The target was a DUF2789 domain-containing protein from Ketobacter.

Target sequence: MDSVYYSMCNLFKQLGLPNEPENIDEFIAQHRDLSNGTSIEQAPFWNDSQSQFLKSAIDEDSEWCEAVDQLDARLRY

Starting nanobody, numbered sequentially like the target: QVQLQESGGGLVQPGGSLRLSCSASGSGFMISRMGWYRQALGKQRELVANIRRGGNAKYIDSVKGRFTISRDNAKNMVYLQMNSLKPEDTAVYFCNARIVFYTPDGEIDDYWGQGTQVTVSS

All structures were modelled, and every effect on binding is a prediction rather than a measurement.

The first step was N56H in CDR2, where the asparagine lay against target D61 and made a backbone hydrogen bond with it. Predicted binding was essentially unchanged, and the mutation was not kept. Histidine still touched D61 and hydrogen-bonded to the backbone of target D59, apparently trading one polar contact for a comparable one.

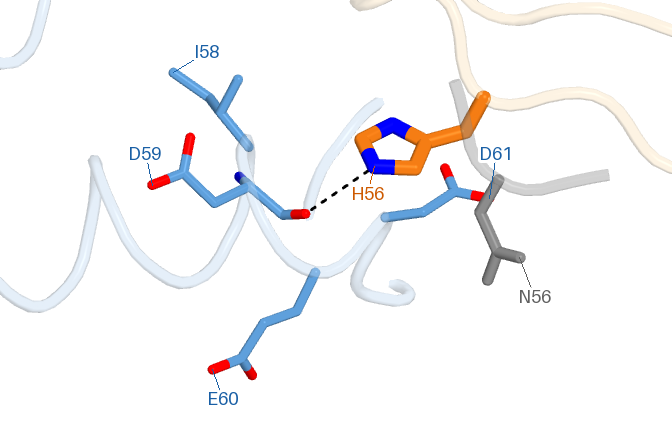
N56H beside target D59 and D61, with the old side chain gray, the new one orange and target residues blue. Each close-up shows one of several predicted models, with close polar atoms joined by dashes; a bond that most other predictions lack is treated as absent in the text.

D105Y/G106L changed CDR3, where D105 grazed target R74 and G106 made a backbone hydrogen bond to target Q70. Predicted binding was weaker, and the pair was dropped. The complex could not be modelled reliably. Either larger side chain might have crowded the target helix.

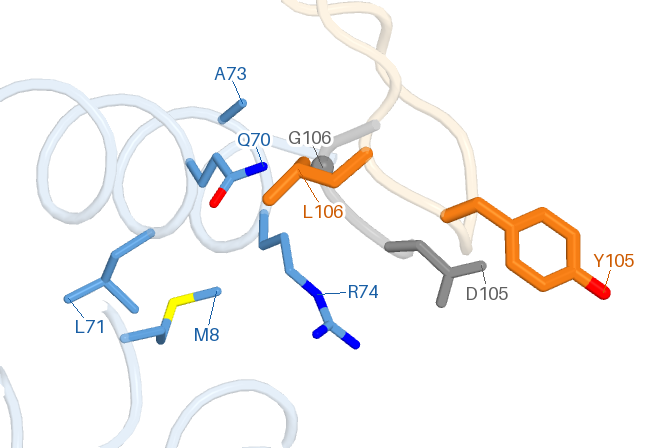
D105Y/G106L near target Q70, A73 and R74.

Next came Y102L/P104E, also in CDR3. Y102 rested on target A73, while P104 lay against target Y77 and made a backbone hydrogen bond to R74. The pair gave weaker predicted binding and was set aside. No dependable binding mode emerged, perhaps because both rings were lost or because the acidic target disfavored another negative charge.

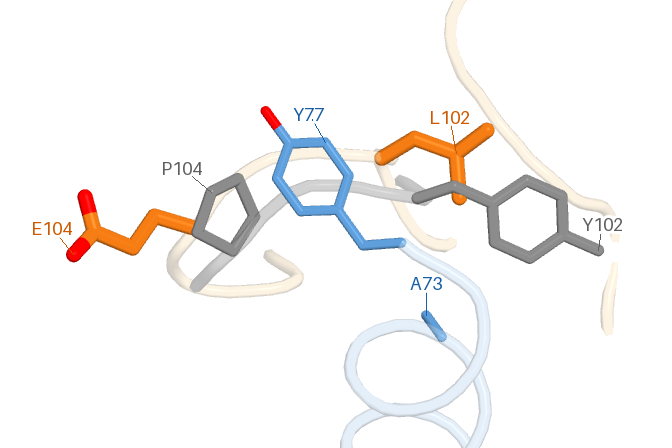
Y102L/P104E with target A73 and Y77.

S32D/R53M replaced a CDR1 serine hydrogen-bonded to target D69 and a CDR2 arginine that formed salt bridges with target D69 and D72. Predicted binding was much weaker, so neither was retained. The nanobody's placement became uncertain. Adding a carboxylate beside D69 while removing its positive partner was probably unfavorable, although the two effects were not separated.

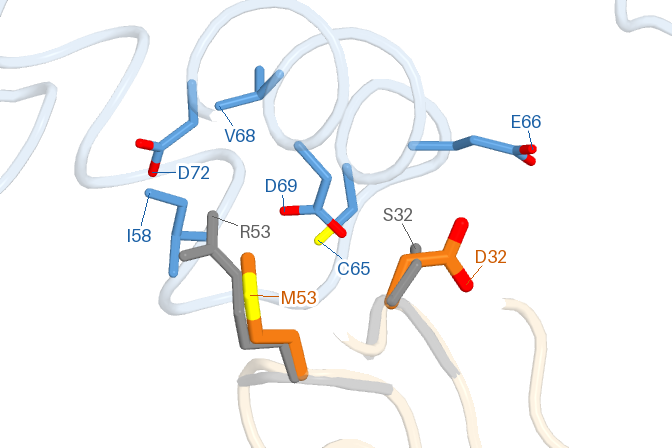
S32D/R53M laid onto the earlier design's pose, near target D69 and D72.

In Y102L/E107D, the tyrosine on target A73 was exchanged along with a CDR3 glutamate that had no consistent target contact. This variant was discarded for much weaker predicted binding. It had no reliable modelled position. The tyrosine was the likelier cause, but an effect of E107D on loop shape remained possible.

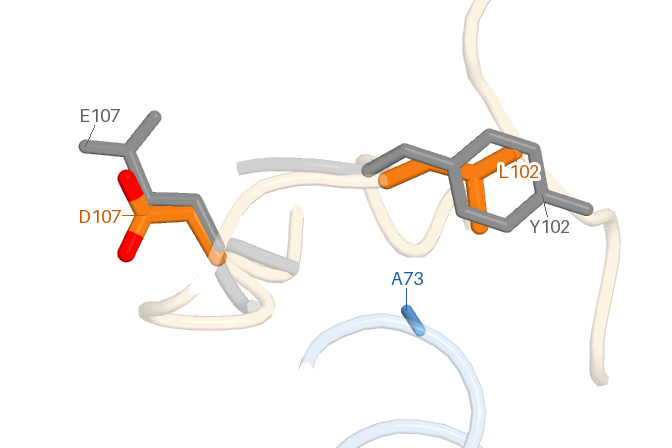
Y102L/E107D laid onto the earlier design's pose, near target A73.

S32R altered only the serine bonded to target D69. Predicted binding became much weaker, and serine stayed. No convincing complex was obtained, even though arginine complements aspartate in charge, suggesting that the site had too little room for a long side chain.

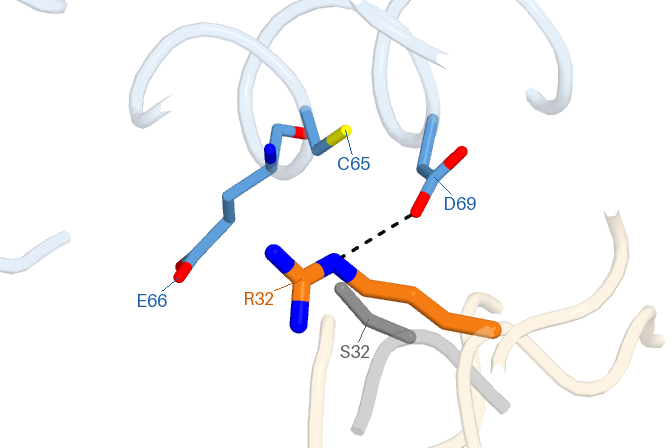
S32R near target C65, E66 and D69.

G106L was then tested alone, replacing the glycine whose backbone bonded to target Q70. Much weaker predicted binding ruled it out. The model could not place this variant with confidence. Glycine may have allowed a close approach to the helix, or a backbone turn that leucine could not readily adopt.

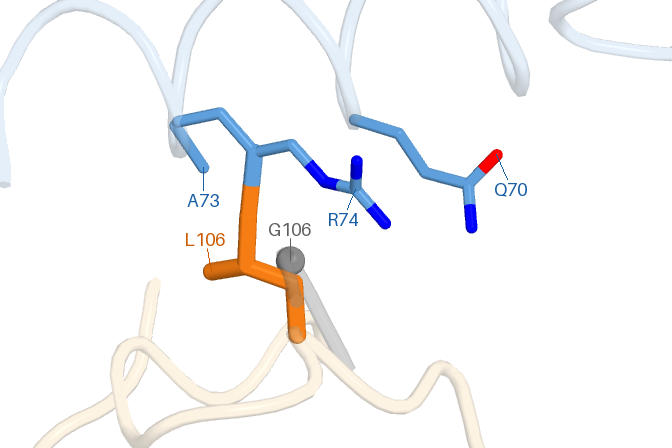
G106L beside target Q70, A73 and R74.

P104F exchanged the proline that touched target Y77 and bonded through the backbone to target R74. Predicted binding was stronger, and this became the best design so far. Phenylalanine preserved those contacts and also reached D25 and I28 on another target helix. The larger ring probably covered partly nonpolar surface beyond the reach of proline.

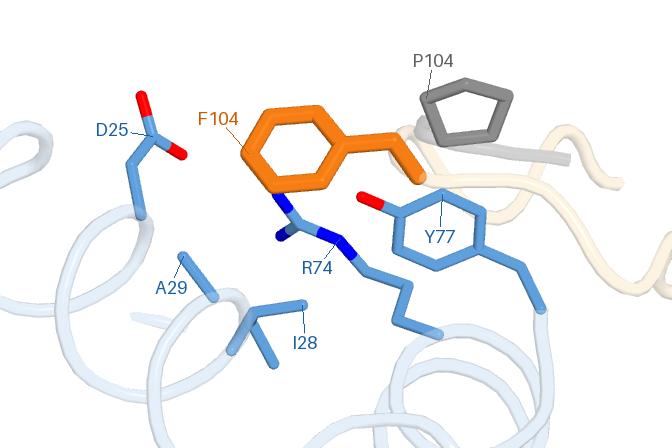
P104F among target D25, I28, R74 and Y77.

On that background, M30L changed a CDR1 methionine lying across target D69, D72 and A73. The step gave stronger predicted binding and was carried forward. Leucine touched the same residues, and binder D105 gained a backbone hydrogen bond to target Q70. The less flexible side chain may have seated the nanobody better, though its own contacts did not explain the gain.

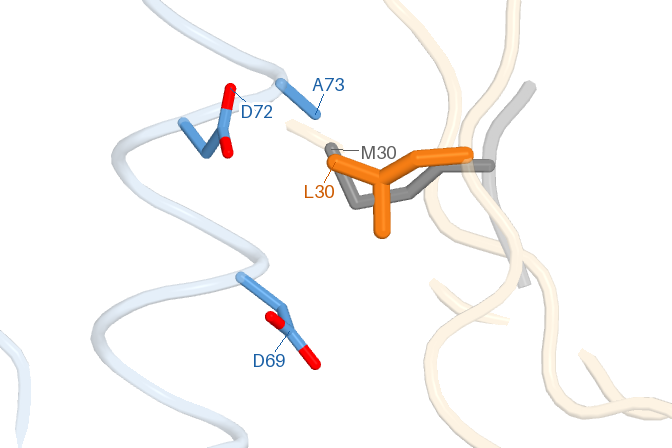
M30L against target D69, D72 and A73.

Y102L was next made without a second mutation. In the best design so far, the tyrosine contacted target A73 and R76. Predicted binding was much weaker, and tyrosine was retained. Leucine touched only A73, and binder L30 lost contact with target D69. The broad ring seemed necessary to reach R76, and its loss may also have hurt the earlier pairs containing Y102L.

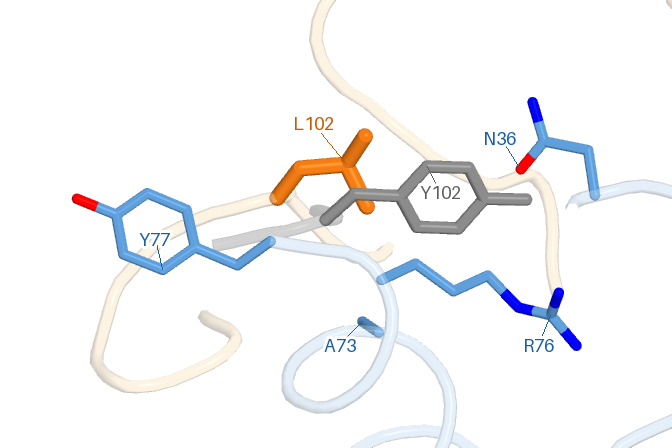
Y102L near target A73, R76 and Y77.

F101R replaced a CDR3 phenylalanine that only brushed target A73. Predicted binding stayed about the same, and the mutation was not adopted. Arginine was equally peripheral, so its charge apparently found no partner. The hydrogen bond from binder S32 to target D69 disappeared without an evident net cost.

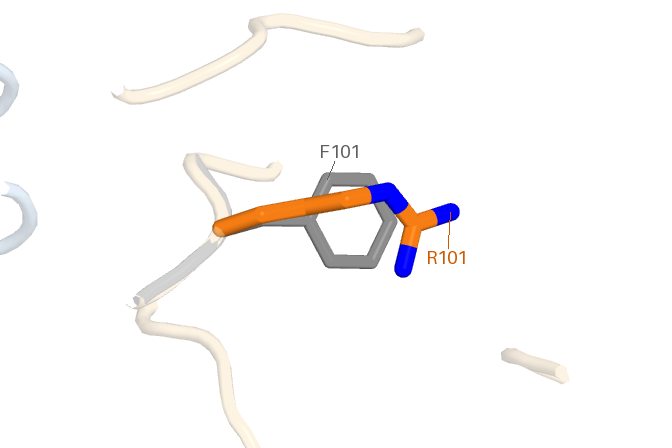
F101R, with no target residue close enough to be drawn.

G106L was revisited in the design carrying M30L/P104F, where the glycine still bonded to target Q70. Once more, predicted binding was much weaker and the mutation was rejected. No trustworthy complex formed in the model, suggesting that gains elsewhere had not relieved the constraint on this position.

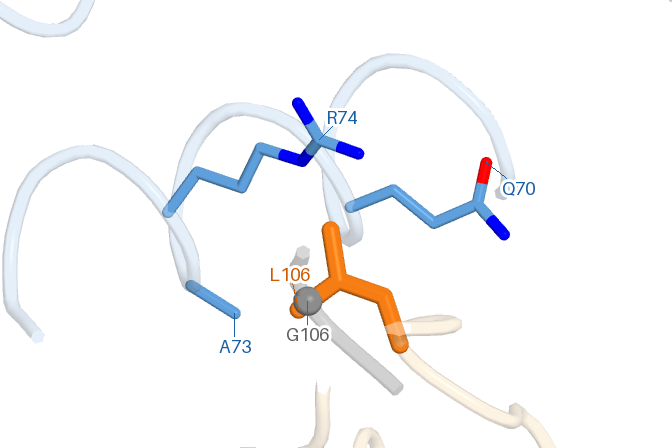
G106L in the updated design, near target Q70, A73 and R74.

F101D/F104P changed the peripheral F101 together with F104, which lay against target D25, I28 and Y77. The result was weaker predicted binding, and both phenylalanines stayed. D101 hardly touched the target, the restored proline lost D25 and I28, and binder L30 lost target A73. Reversal of the earlier P104F gain was a plausible cause, although the added negative charge could have contributed.

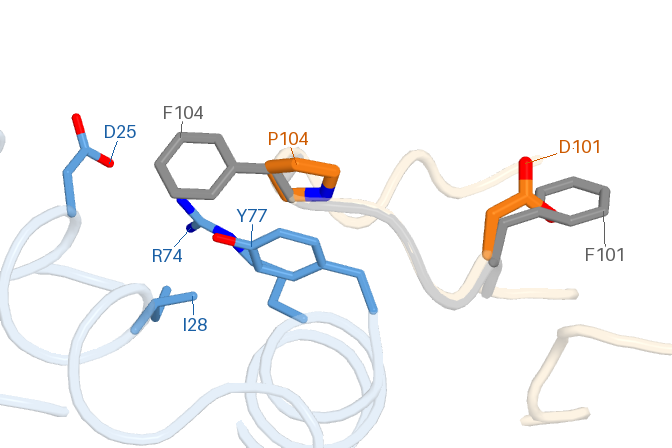
F101D/F104P with target D25, I28, R74 and Y77.

R52H/V100I combined changes in CDR2 and CDR3. R52 touched target C65 and by now formed a salt bridge with target D61, while V100 rested on target D69, Q70 and A73. With stronger predicted binding, the pair became the best design so far. H52 kept contact with D61 and C65, reached target I58 and hydrogen-bonded to D69, while binder R33 took over the D61 salt bridge. I100 kept valine's partners, perhaps filling the space more fully. Neither mutation could be credited individually.

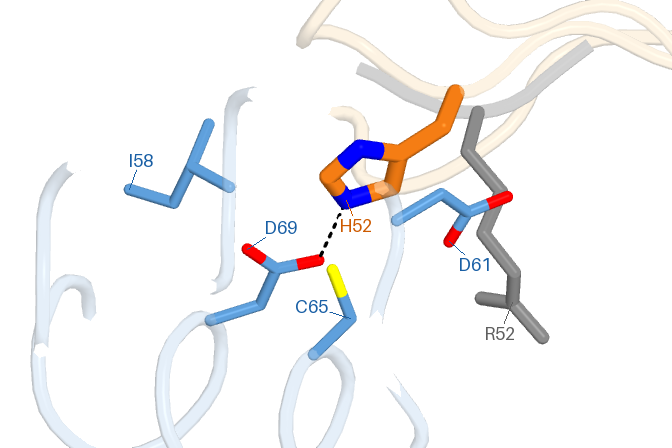
R52H among target I58, D61, C65 and D69.

R53K/Y102L replaced the arginine bridging target D69 and D72 and the tyrosine on target A73 and R76. Predicted binding was much weaker, and the pair was abandoned. The nanobody shifted: K53 kept only the D72 salt bridge and approached the like charge of target R76, while L102 moved to target Y77. Binder L30 also left D69 and D72 for Y77, and H52 lost D61, although R33 gained contacts in that region. Lysine may have spanned the aspartates less well, but Y102L had already been costly alone.

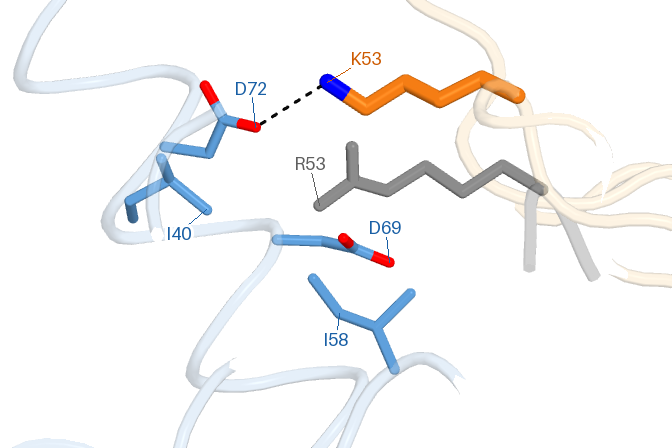
R53K near target D69 and D72.

S32A removed the hydroxyl that hydrogen-bonded to target D69. It led to much weaker predicted binding and was not kept. The binding mode was no longer well defined. Together with the arginine and aspartate variants, this suggested a need for a small, neutral, polar residue. The hydrogen bond may not be the whole explanation, since it had vanished with F101R at little apparent cost.

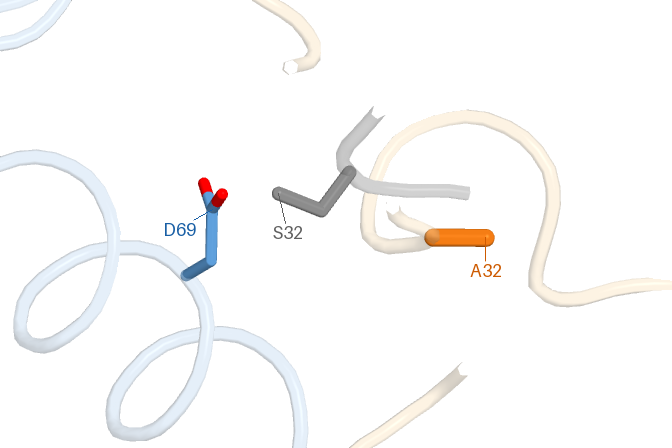
S32A beside target D69.

R33A shortened the CDR1 arginine that now formed the salt bridge with target D61. Predicted binding was weaker, so arginine remained. Alanine made no lasting target contact, and binder R53 no longer packed against target D69. R33 probably helped to anchor the nanobody at the acidic loop.

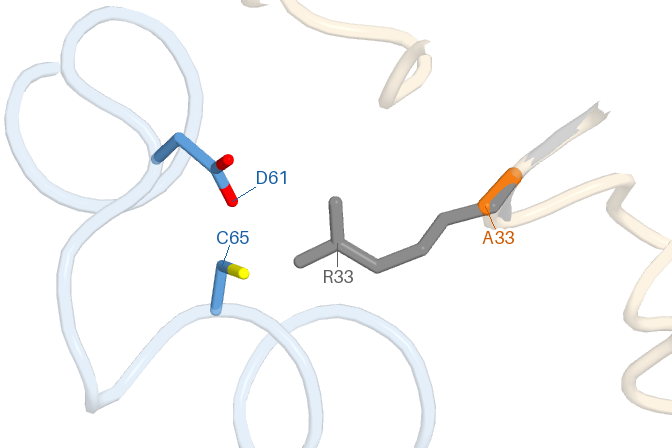
R33A near target D61 and C65.

The best design overall carried M30L/R52H/V100I/P104F. Its predicted binding was much stronger than that of the starting nanobody, and its interface was modelled with confidence.

Final sequence: QVQLQESGGGLVQPGGSLRLSCSASGSGFLISRMGWYRQALGKQRELVANIHRGGNAKYIDSVKGRFTISRDNAKNMVYLQMNSLKPEDTAVYFCNARIIFYTFDGEIDDYWGQGTQVTVSS

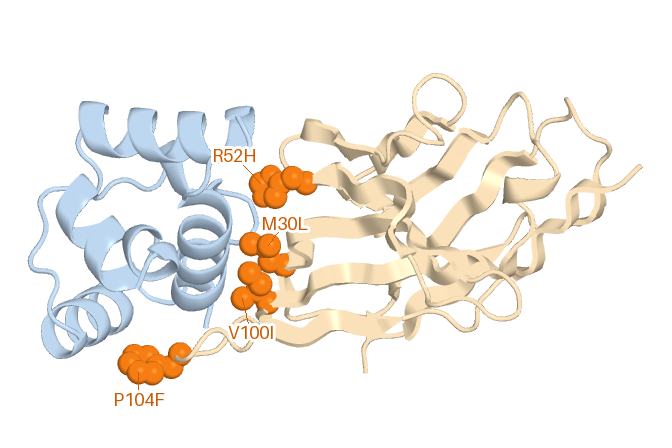
The final complex, with the target pale blue, the nanobody pale orange and side chains that differ from the start shown as orange spheres.

Overall, the predictions favored a binder that met the target's acidic residues with well-placed positive and polar groups. Binder R53 paired with target D69 and D72, R33 with D61, and R98 with E66, although R98 was never varied. Binder S32 and H52 supplied hydrogen bonds to D69. Along the same target helix, the models favored branched nonpolar side chains at binder positions 30 and 100, the latter tested only alongside R52H. They also favored aromatic rings in CDR3, with Y102 on target A73 and R76, and F104 reaching target D25, I28 and Y77. Binder G106 kept the backbone close to target Q70. Binder positions 56 and 101 tolerated histidine and arginine, respectively, without gain. The predictions argued against bulk at position 106, leucine at 102, removal of the arginine at 33, and any tested replacement of S32, even one whose charge complemented the target.